# Substitutions in a minibinder against a Jiangella GntR family regulator

The target is a GntR family transcriptional regulator from Jiangella, or possibly one domain of it.

Target sequence: MEEEPPSPIEGPGYRWENLADLLAGQIEAGQIPPDAKLPSLRELSETYDVSLNTAKAAVKDLRERGLVVTWHGGGSYAIGPRTKERRDRRLQRPSEDPGDAAPGA

Starting binder sequence: SFSEISEEEVKELIEKFKKFGYNFQASVAEIVLIAVKRKKASKSLARMLSNQWRQAKRKFEKSKSKEIKEALELFKKFASIIIREYMEKQ

Structure prediction before any mutation:
């Protein structure tokens, strides 16, 4: 085999960008279905041999791209009907319910 | 074309990468399997394959394992076909 694959799309090779692209690809392909929980930062770090900070940056990028929603104490989830509904309910209610609107344990 | 890619070969590649502990490449190969089943490559997959072939080549080119070298050749073949399919559909 003498030919290299064509390289039509170049981007920076930073580890967090590569991991973010992988996770986005998994979400797009349905490997991580809508509303499904993403692996934890520790699981990502262990599975893909990256630092926790790298995993954190990758997931942050996915949130900024609108692909993932992160809940306090509950992890990160691929965007889908249930995560959109939960987000919308939180946004409508936090100023109306004094003190006890925060999600419980 | 996608007809040049056997689903069975992709499944074998996934298992080989998992066996080697190359979990990133195994996860990319799982997305390849879906693209082959759908007969459609995305920009994201084409970009991943370009980057990951370059990184895999650099990381593994000094390997003496015949099995690792065979996996890299399959990955190279799949990357070449899928990137070309994506480019031709633009």
């Amino acid at each position: 085999m003498e030919e290299e694959p064509p390289s039509p799309i170049e981007g920076p090779g930073y580890r967090w960008e590569n991991l973010a692209d992988l996770l986005a690809g998994q979400i797009e392909a349905g490997q991580i279905p809508p509303d499904a929980k993403l692996p934890s930062l520790r699981e990502l770090s262990e599975t893909y041999d990256v630092s926790l900070n790298t995993a954190k940056a990758a997931v942050k990028d996915l949130r900024e791209r609108g692909l993932v929603v992160t809940w306090h104490g509950g992890g990160s989830y691929a965007i889908g009907p249930r995560t959109k509904e939960r987000r919308d309910r939180r946004l409508q209610r936090p100023s109306e319910d004094p003190g006890d609107a925060a999600p419980g344990a | 074309s996608f007809s040049e890619i056997s689903e069975e070969e992709v499944k074998e590649l996934i298992e080989k990468f998992k066996k080697f502990g190359y979990n990133f490449q195994a996860s990319v190969a799982e997305i390849v399997l879906i693209a082959v089943k759908r007969k459609k490559a995305s920009k994201s997959l084409a970009r991943m394959l370009s980057n990951q072939w370059r990184q895999a080549k650099r990381k593994f080119e000094k390997s003496k394992s015949k099995e690792i070298k065979e996996a890299l050749e399959l990955f190279k073949k799949f990357a070449s076909i899928i990137i070309r399919e994506y480019m031709e559909k633009q």

However plausible they seem, all structures and binding effects here are computed predictions, not measurements.

## 1. p.Asn23Thr + p.Ile31Ser + p.Ala46Trp

With these three substitutions in the starting binder, computed binding goes down sharply. In the parent sequence, Asn23 on helix 2 hydrogen-bonds to the backbone of target Thr47 and rests against target Thr47 and Tyr48. Binder Ile31 covers target Gly25 and Gln26, while Ala46 on the binder's helix 3 has no stable partner.

The variant cannot be placed reliably on the target. Shortening two contacting side chains is a plausible cause, but the bulky tryptophan may also contribute.

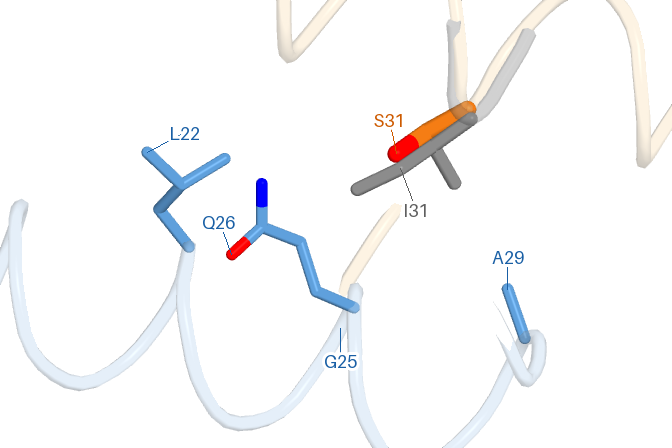
The p.Ile31Ser substitution, overlaid on the parent pose, with the old side chain gray, the new one orange, and target Leu22, Gly25, Gln26 and Ala29 blue. The close-ups each come from a single predicted structure, whose polar contacts are dashed; some don't hold up in repeat predictions, and the text doesn't count them.

## 2. p.Gln52Met

Predicted binding is reduced by p.Gln52Met in helix 3. Neither glutamine nor methionine keeps a steady contact with the target, although binder Phe24 loses its packing against target Tyr48. The cost may therefore be indirect, and the parent sequence is kept.

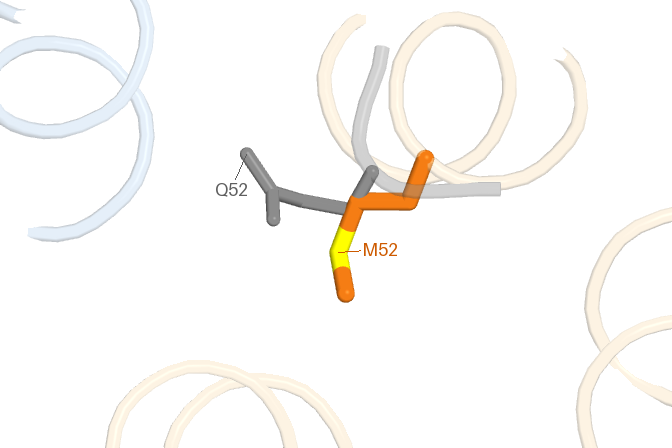
The p.Gln52Met site, with no target residue near enough to draw.

## 3. p.Ile34Ala

The helix 2 substitution p.Ile34Ala leaves predicted binding essentially unchanged. Isoleucine lies against target Ala29 and Gln31, which alanine only grazes. Meanwhile, a backbone hydrogen bond appears between binder Glu30 and target Gln31. Either that bond compensates or the lost packing matters little. Alanine is not carried forward.

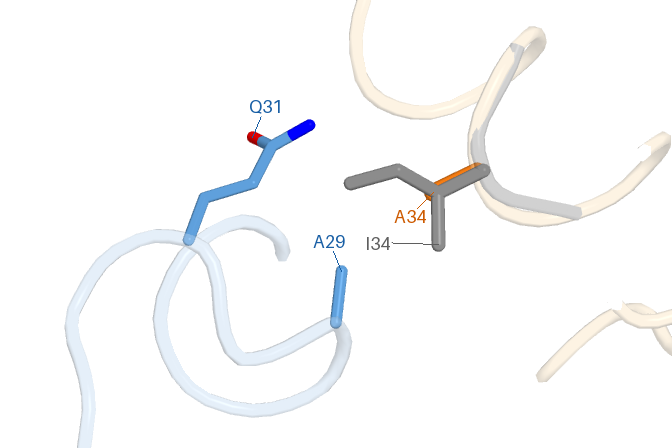
The p.Ile34Ala substitution beside target Ala29 and Gln31.

## 4. p.Val28Phe + p.Arg47Gln + p.Tyr86Ile

This design is much less likely to bind, by the model, and is discarded. In the parent sequence, Val28 on helix 2 brushes target Leu22, Arg47 on helix 3 forms a salt bridge with target Asp21, and Tyr86 on helix 4 has no lasting target contact. No dependable complex emerges for the variant. Phenylalanine may crowd a space suited to valine, and neutral glutamine cannot form a salt bridge, but the effects are not separable.

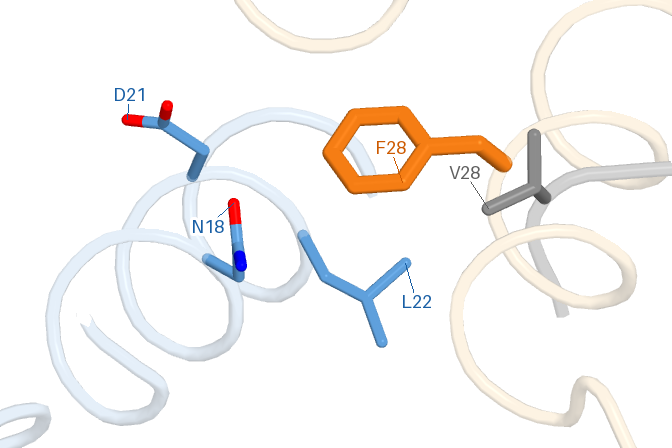
The p.Val28Phe substitution near target Asn18, Asp21 and Leu22.

## 5. p.Gln52Asp

Predicted binding stays about level with p.Gln52Asp. The binder shifts on the target, but aspartate, like glutamine, finds no consistent partner there. This helix 3 position accepts a short acidic side chain better than methionine, for reasons its contacts do not reveal. The parent sequence retains glutamine.

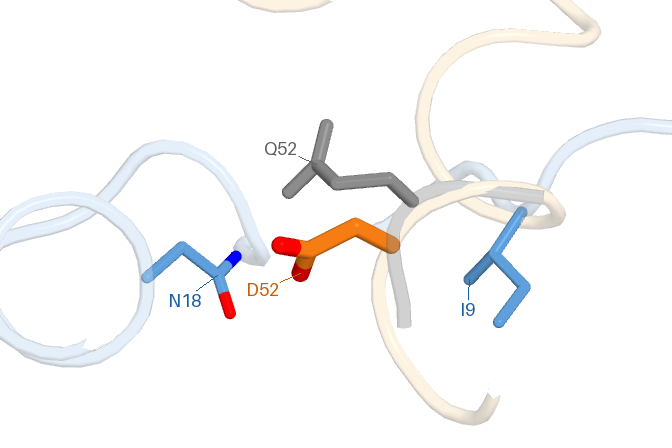
The p.Gln52Asp substitution with target Ile9 and Asn18.

## 6. p.Asn23Leu + p.Arg47Leu + p.Lys76Glu

Together, these substitutions are computed to be unfavorable. Binder Leu23 cannot make asparagine's side-chain hydrogen bond to the backbone of target Thr47, and it only skims target Thr47 and Tyr48. Binder Leu47 gives up the salt bridge to target Asp21. Position 76, on helix 4, engages the target in neither form. Losing these polar interactions is the likeliest explanation, and the set is dropped.

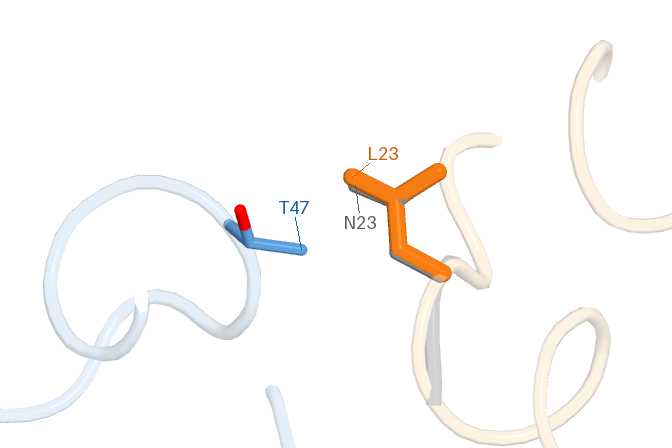
The p.Asn23Leu substitution next to target Thr47.

## 7. p.Val28Ala

With p.Val28Ala alone, predicted binding is much weaker. Both side chains make only glancing contact with target Leu22, yet the binder repositions. Its Ser27 stops packing against target Tyr48, while its Arg47 gains a salt bridge to target Glu17 and packing against target Asp21.

Valine, which is retained, may help seat helix 2 correctly. Notice that a residue with little direct contact can matter greatly, and that new contacts need not mean a better design.

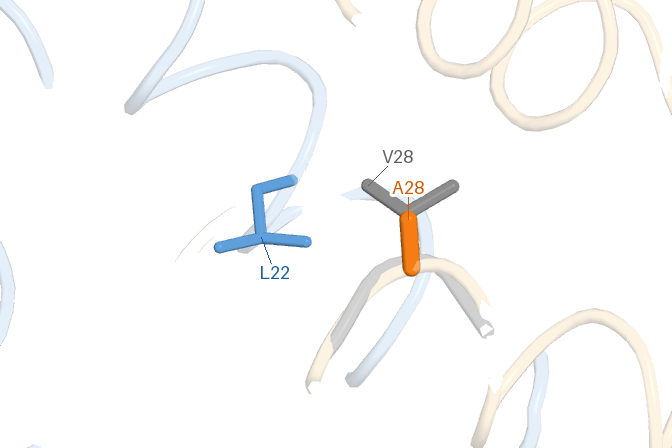
The p.Val28Ala substitution beside target Leu22.

## 8. p.Asn23Lys + p.Val28Ala + p.Ala35Thr

Computed binding goes down steeply with this helix 2 trio. Binder Lys23 preserves the hydrogen bond to the backbone of target Thr47 and the packing against target Tyr48. The binder's Ala28 still grazes target Leu22, and its position 35 stays out of steady contact. In the shifted complex, target Asp21 gains packing from binder Arg47 and a hydrogen bond from binder Asn51. Design 7 suggests that p.Val28Ala could account for the loss by itself. None of the three is kept.

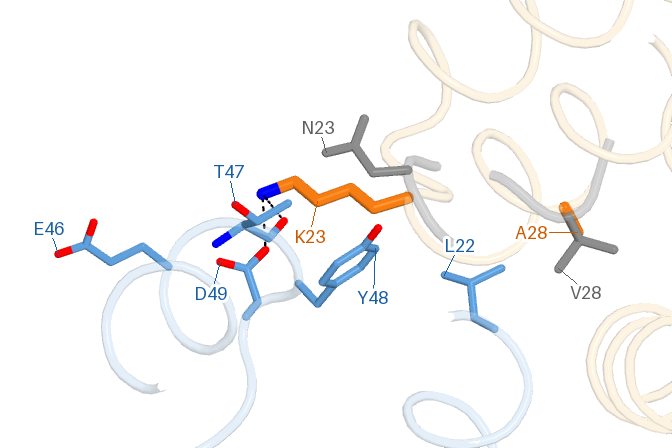
The p.Asn23Lys + p.Val28Ala substitutions with target Leu22, Glu46, Thr47, Tyr48 and Asp49.

## 9. p.Arg47Tyr

The substitution p.Arg47Tyr greatly reduces predicted binding. It trades the salt bridge with target Asp21 for packing against Pro8 in a target loop. The binder moves, its Met87 meets target Pro6, and its Ile34 leaves target Gln31. The charge pair may help orient helix 3 in this parent sequence, in a way that an aromatic ring cannot. Arginine stays.

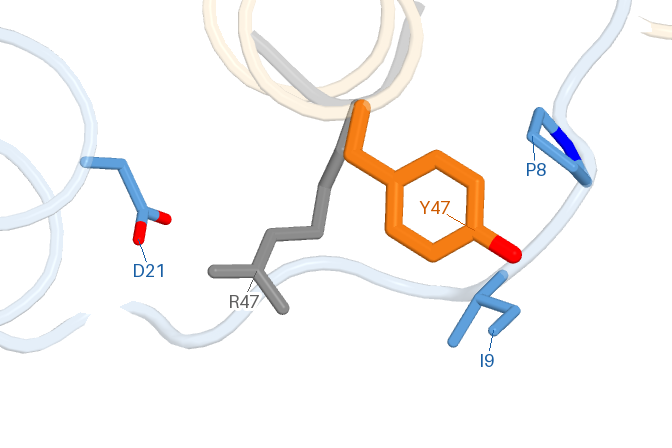
The p.Arg47Tyr substitution among target Pro8, Ile9 and Asp21.

## 10. p.Phe24Leu + p.Gln52Arg + p.Ser80Asp

Predicted binding is weaker for this combination, so it is set aside. Binder Phe24, on helix 2, spans target Asn18, Leu22 and Tyr48, whereas the smaller leucine reaches only the latter two. Binder Arg52 now leans on target Asn18, and position 80 on helix 4 remains unengaged. As the complex shifts, binder Asn23 loses its packing against target Thr47. The missing ring may be responsible, though this design does not isolate it.

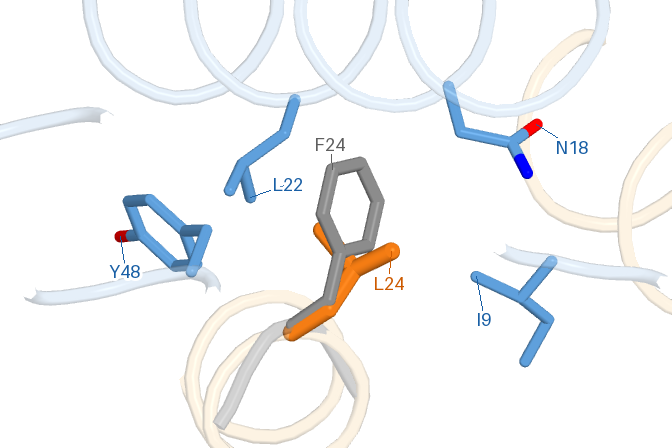
The p.Phe24Leu substitution with target Ile9, Asn18, Leu22 and Tyr48.

## 11. p.Ser50Asp

The effect of p.Ser50Asp is computed to be roughly neutral. The binder's placement changes, but neither serine nor aspartate at this helix 3 position holds on to a target residue. The added charge seems to have nothing to pair with, and the parent sequence stands.

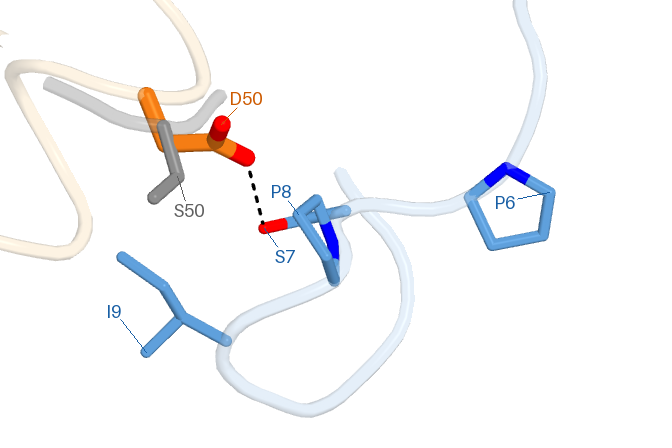
The p.Ser50Asp substitution near target Pro6, Ser7, Pro8 and Ile9.

## 12. p.Ser42Leu

Predicted binding is about the same after p.Ser42Leu, in the loop between binder helices 2 and 3. Despite a shift in the complex, leucine touches target Glu28 as lightly as serine does. A larger hydrophobic side chain probably has little to gain beside a carboxylate, and it is not adopted.

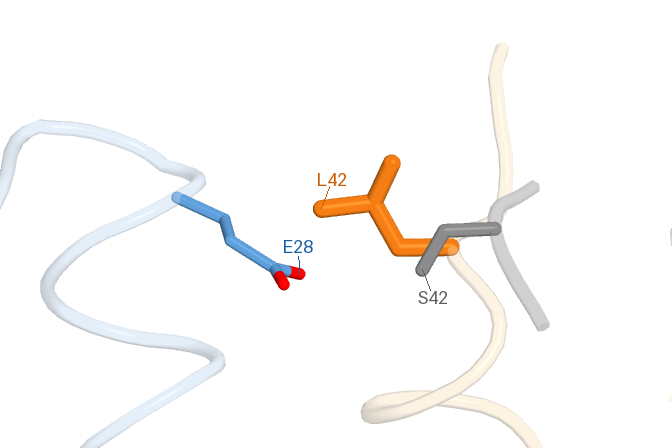
The p.Ser42Leu substitution beside target Glu28.

## 13. p.Ser27Met + p.Glu30Lys + p.Tyr86Phe

By the model, these substitutions make the design far less likely to bind. On helix 2, binder Met27 still lies against target Leu22 and Tyr48 but lacks serine's hydrogen bond to that tyrosine. Binder position 30 remains marginal to target Gln31, and position 86 remains without a partner.

The complex rearranges: binder Asn23 loses its hydrogen bond and packing with target Thr47, and binder Phe24 leaves target Tyr48. New contacts from binder Ser44 to target Glu28 and binder Gln55 to target Pro12 do not make up for this. Methionine may be too long for serine's place, although the other substitutions could contribute. All three are dropped.

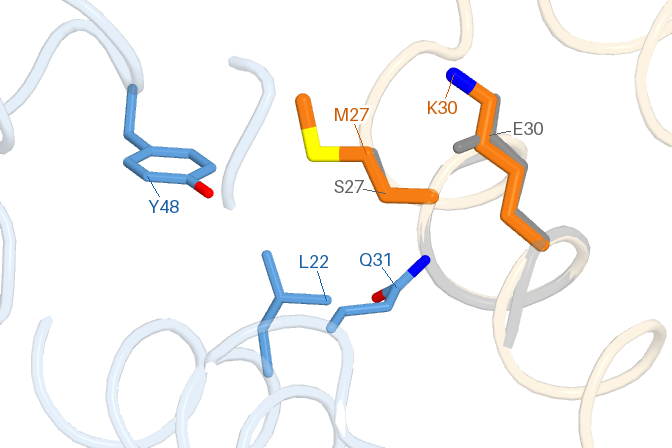
The p.Ser27Met + p.Glu30Lys substitutions with target Leu22, Gln31 and Tyr48.

## 14. p.Phe24Val

On its own, p.Phe24Val is computed to be strongly unfavorable. The parent's ring rests on target Asn18, Leu22 and Tyr48, while the valine variant has no reliable bound arrangement. A short, branched side chain probably cannot bridge that surface, which agrees with leucine's reduced reach in design 10. Phenylalanine is kept.

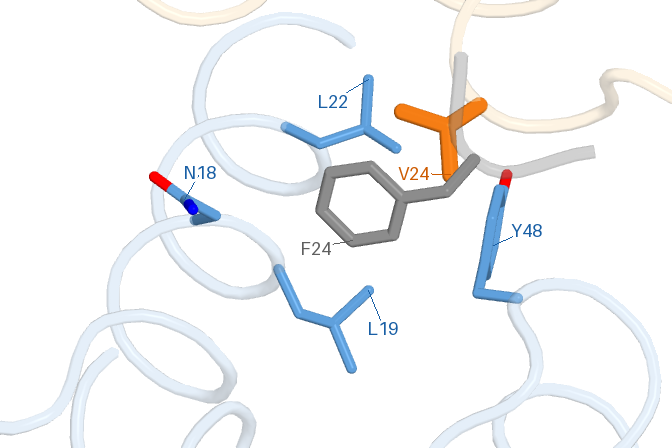
The p.Phe24Val substitution facing target Asn18, Leu19, Leu22 and Tyr48.

## 15. p.Ala35Leu + p.Ser63Glu + p.Ala79Ile

Predicted binding is improved by this set, which becomes the new parent sequence. The positions lie in helix 2, a loop and helix 4, respectively, and none contacts the target steadily before or after. Instead the binder resettles. Its Leu45 packs against target Gly25 and Glu28, its Asn51 hydrogen-bonds to target Asn18, and its Met48 leaves target Leu22. Larger hydrophobic residues might adjust the binder's internal packing, but no single substitution can be credited.

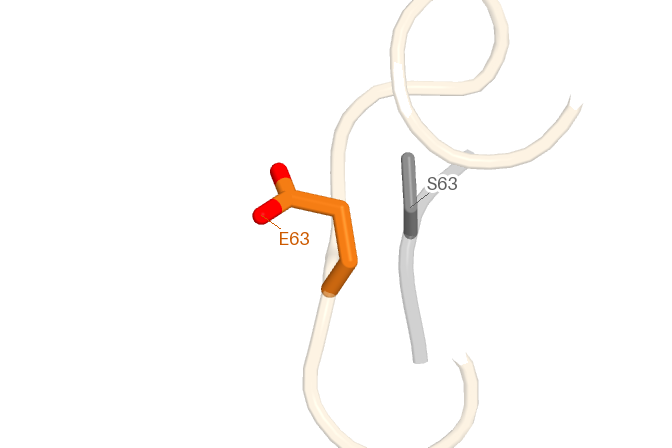
The p.Ser63Glu site, with no target residue close enough to show.

## 16. p.Phe24Leu + p.Ile31Met + p.Arg54Met

Relative to the new parent sequence, computed binding goes down heavily. Before the change, binder Phe24 contacts target Asn18, Leu19, Leu22 and Tyr48, and binder Ile31 covers target Gly25 and Gln26. Arg54, on binder helix 3, just reaches target Ile9 and Glu10. Afterward, no trustworthy placement is found. Reshaping two hydrophobic contacts on helix 2 plausibly spoils the fit, though the individual costs are unknown. The design is discarded.

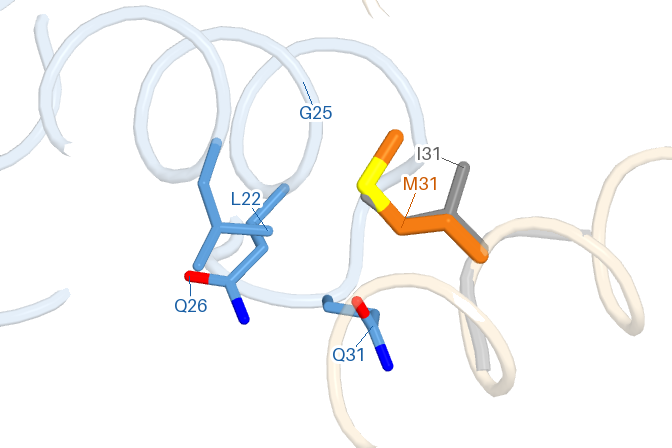
The p.Ile31Met substitution, overlaid on the parent pose, with target Leu22, Gly25, Gln26 and Gln31.

## 17. p.Arg38Lys + p.Leu45Phe + p.Arg54Asn

These substitutions leave predicted binding practically unchanged. Binder Lys38, on helix 2, lacks arginine's hydrogen bond to the backbone of target Ala29. On helix 3, binder Phe45 extends leucine's coverage of target Gly25 and Glu28 to Ala29, while binder Asn54 falls out of contact. Binder Arg47 regains its salt bridge to target Asp21, but binder Asn51 and Gln55 lose their hydrogen bonds to target Asn18. Gains and losses appear to cancel, and the parent sequence is retained.

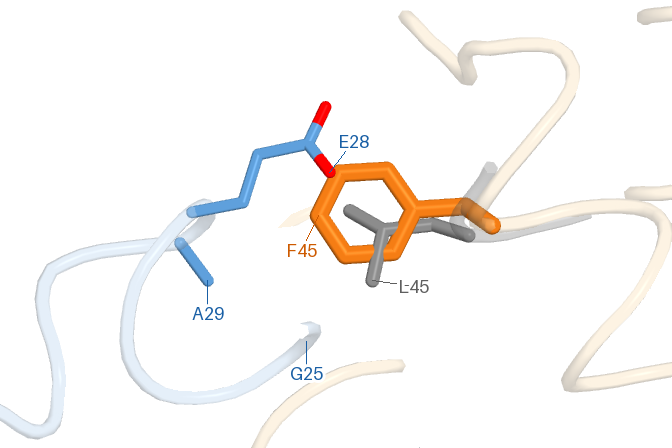
The p.Leu45Phe substitution against target Gly25, Glu28 and Ala29.

## 18. p.Leu45Ile + p.Arg47Met + p.Asn51Val

Predicted binding is far weaker with these three helix 3 substitutions. Binder Ile45 hardly reaches target Gly25 and Glu28. Binder Val51 cannot hydrogen-bond to target Asn18, and binder Gln55 loses its bond there too. At binder position 47, methionine adds target Pro8 to arginine's packing against target Ile9. That extra loop contact apparently cannot offset the losses along the target helix, and the set is not kept.

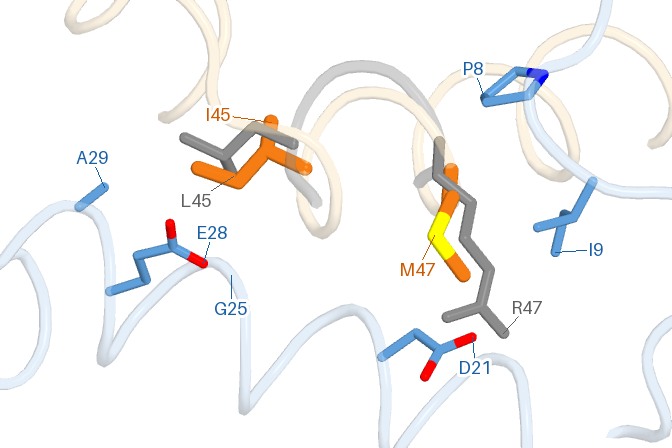
The p.Leu45Ile + p.Arg47Met substitutions with target Pro8, Ile9, Asp21, Gly25, Glu28 and Ala29.

## 19. p.Met48Phe

Computed binding goes up with p.Met48Phe in helix 3. Methionine in the parent sequence packs only against target Asp21, whereas phenylalanine also reaches target Leu22. Binder Leu45 gains contact with target Ala29, although binder Asn51 loses its hydrogen bond to target Asn18. The broad, rigid ring probably fills the space beside the target's leucine more completely, and it is carried forward.

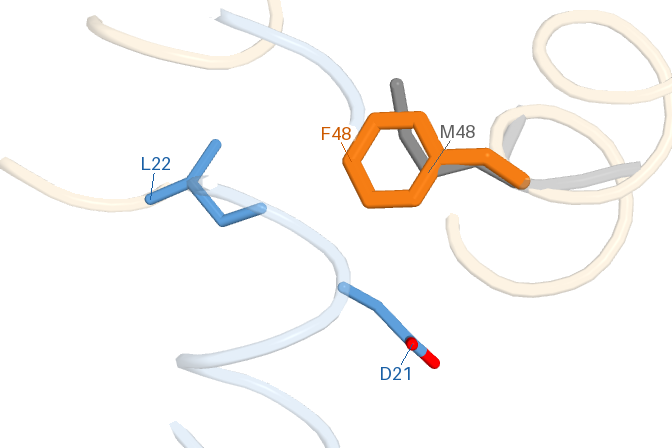
The p.Met48Phe substitution beside target Asp21 and Leu22.

## The final design and what the target wants

Design 19 is the best overall, with predicted binding much stronger than that of the starting binder. It carries p.Ala35Leu + p.Met48Phe + p.Ser63Glu + p.Ala79Ile, and its interface is modelled with confidence.

Final binder sequence: SFSEISEEEVKELIEKFKKFGYNFQASVAEIVLILVKRKKASKSLARFLSNQWRQAKRKFEKEKSKEIKEALELFKKFISIIIREYMEKQ

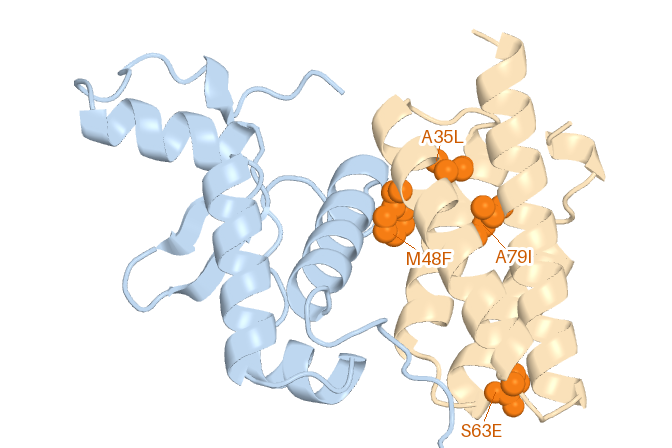
The whole final complex, with the target pale blue, the binder pale orange, and side chains that differ from the start as orange spheres.

The predictions favor hydrophobic coverage of the target helix from Asn18 to Ala29, supplied by binder helices 2 and 3. Aromatic rings at binder positions 24 and 48 both meet target Leu22, while binder Ile31 and Leu45 cover the small target residues Gly25 and Ala29. Small, polar binder Ser27 fits against target Leu22 and hydrogen-bonds to target Tyr48.

Around this center, the favored design places hydrogen-bonding residues. Binder Asn23 and Arg38 reach the target backbone at Thr47 and Ala29, and binder Glu30, Ser42 and Gln55 pair with target Gln31, Glu28 and Asn18, respectively. Binder positions 34, 42 and 50 tolerate the substitutions tried in the starting sequence.

The predictions disfavor shrinking binder Phe24 or Val28, and replacing binder Arg47 with tyrosine where it pairs with target Asp21. Less certainly, since the evidence comes from combined substitutions, they disfavor hydrophobic replacements at binder positions 23, 27 and 51. Overall, they favor fuller packing around target Leu22 with the hydrogen bonds to target Thr47 and Tyr48 preserved.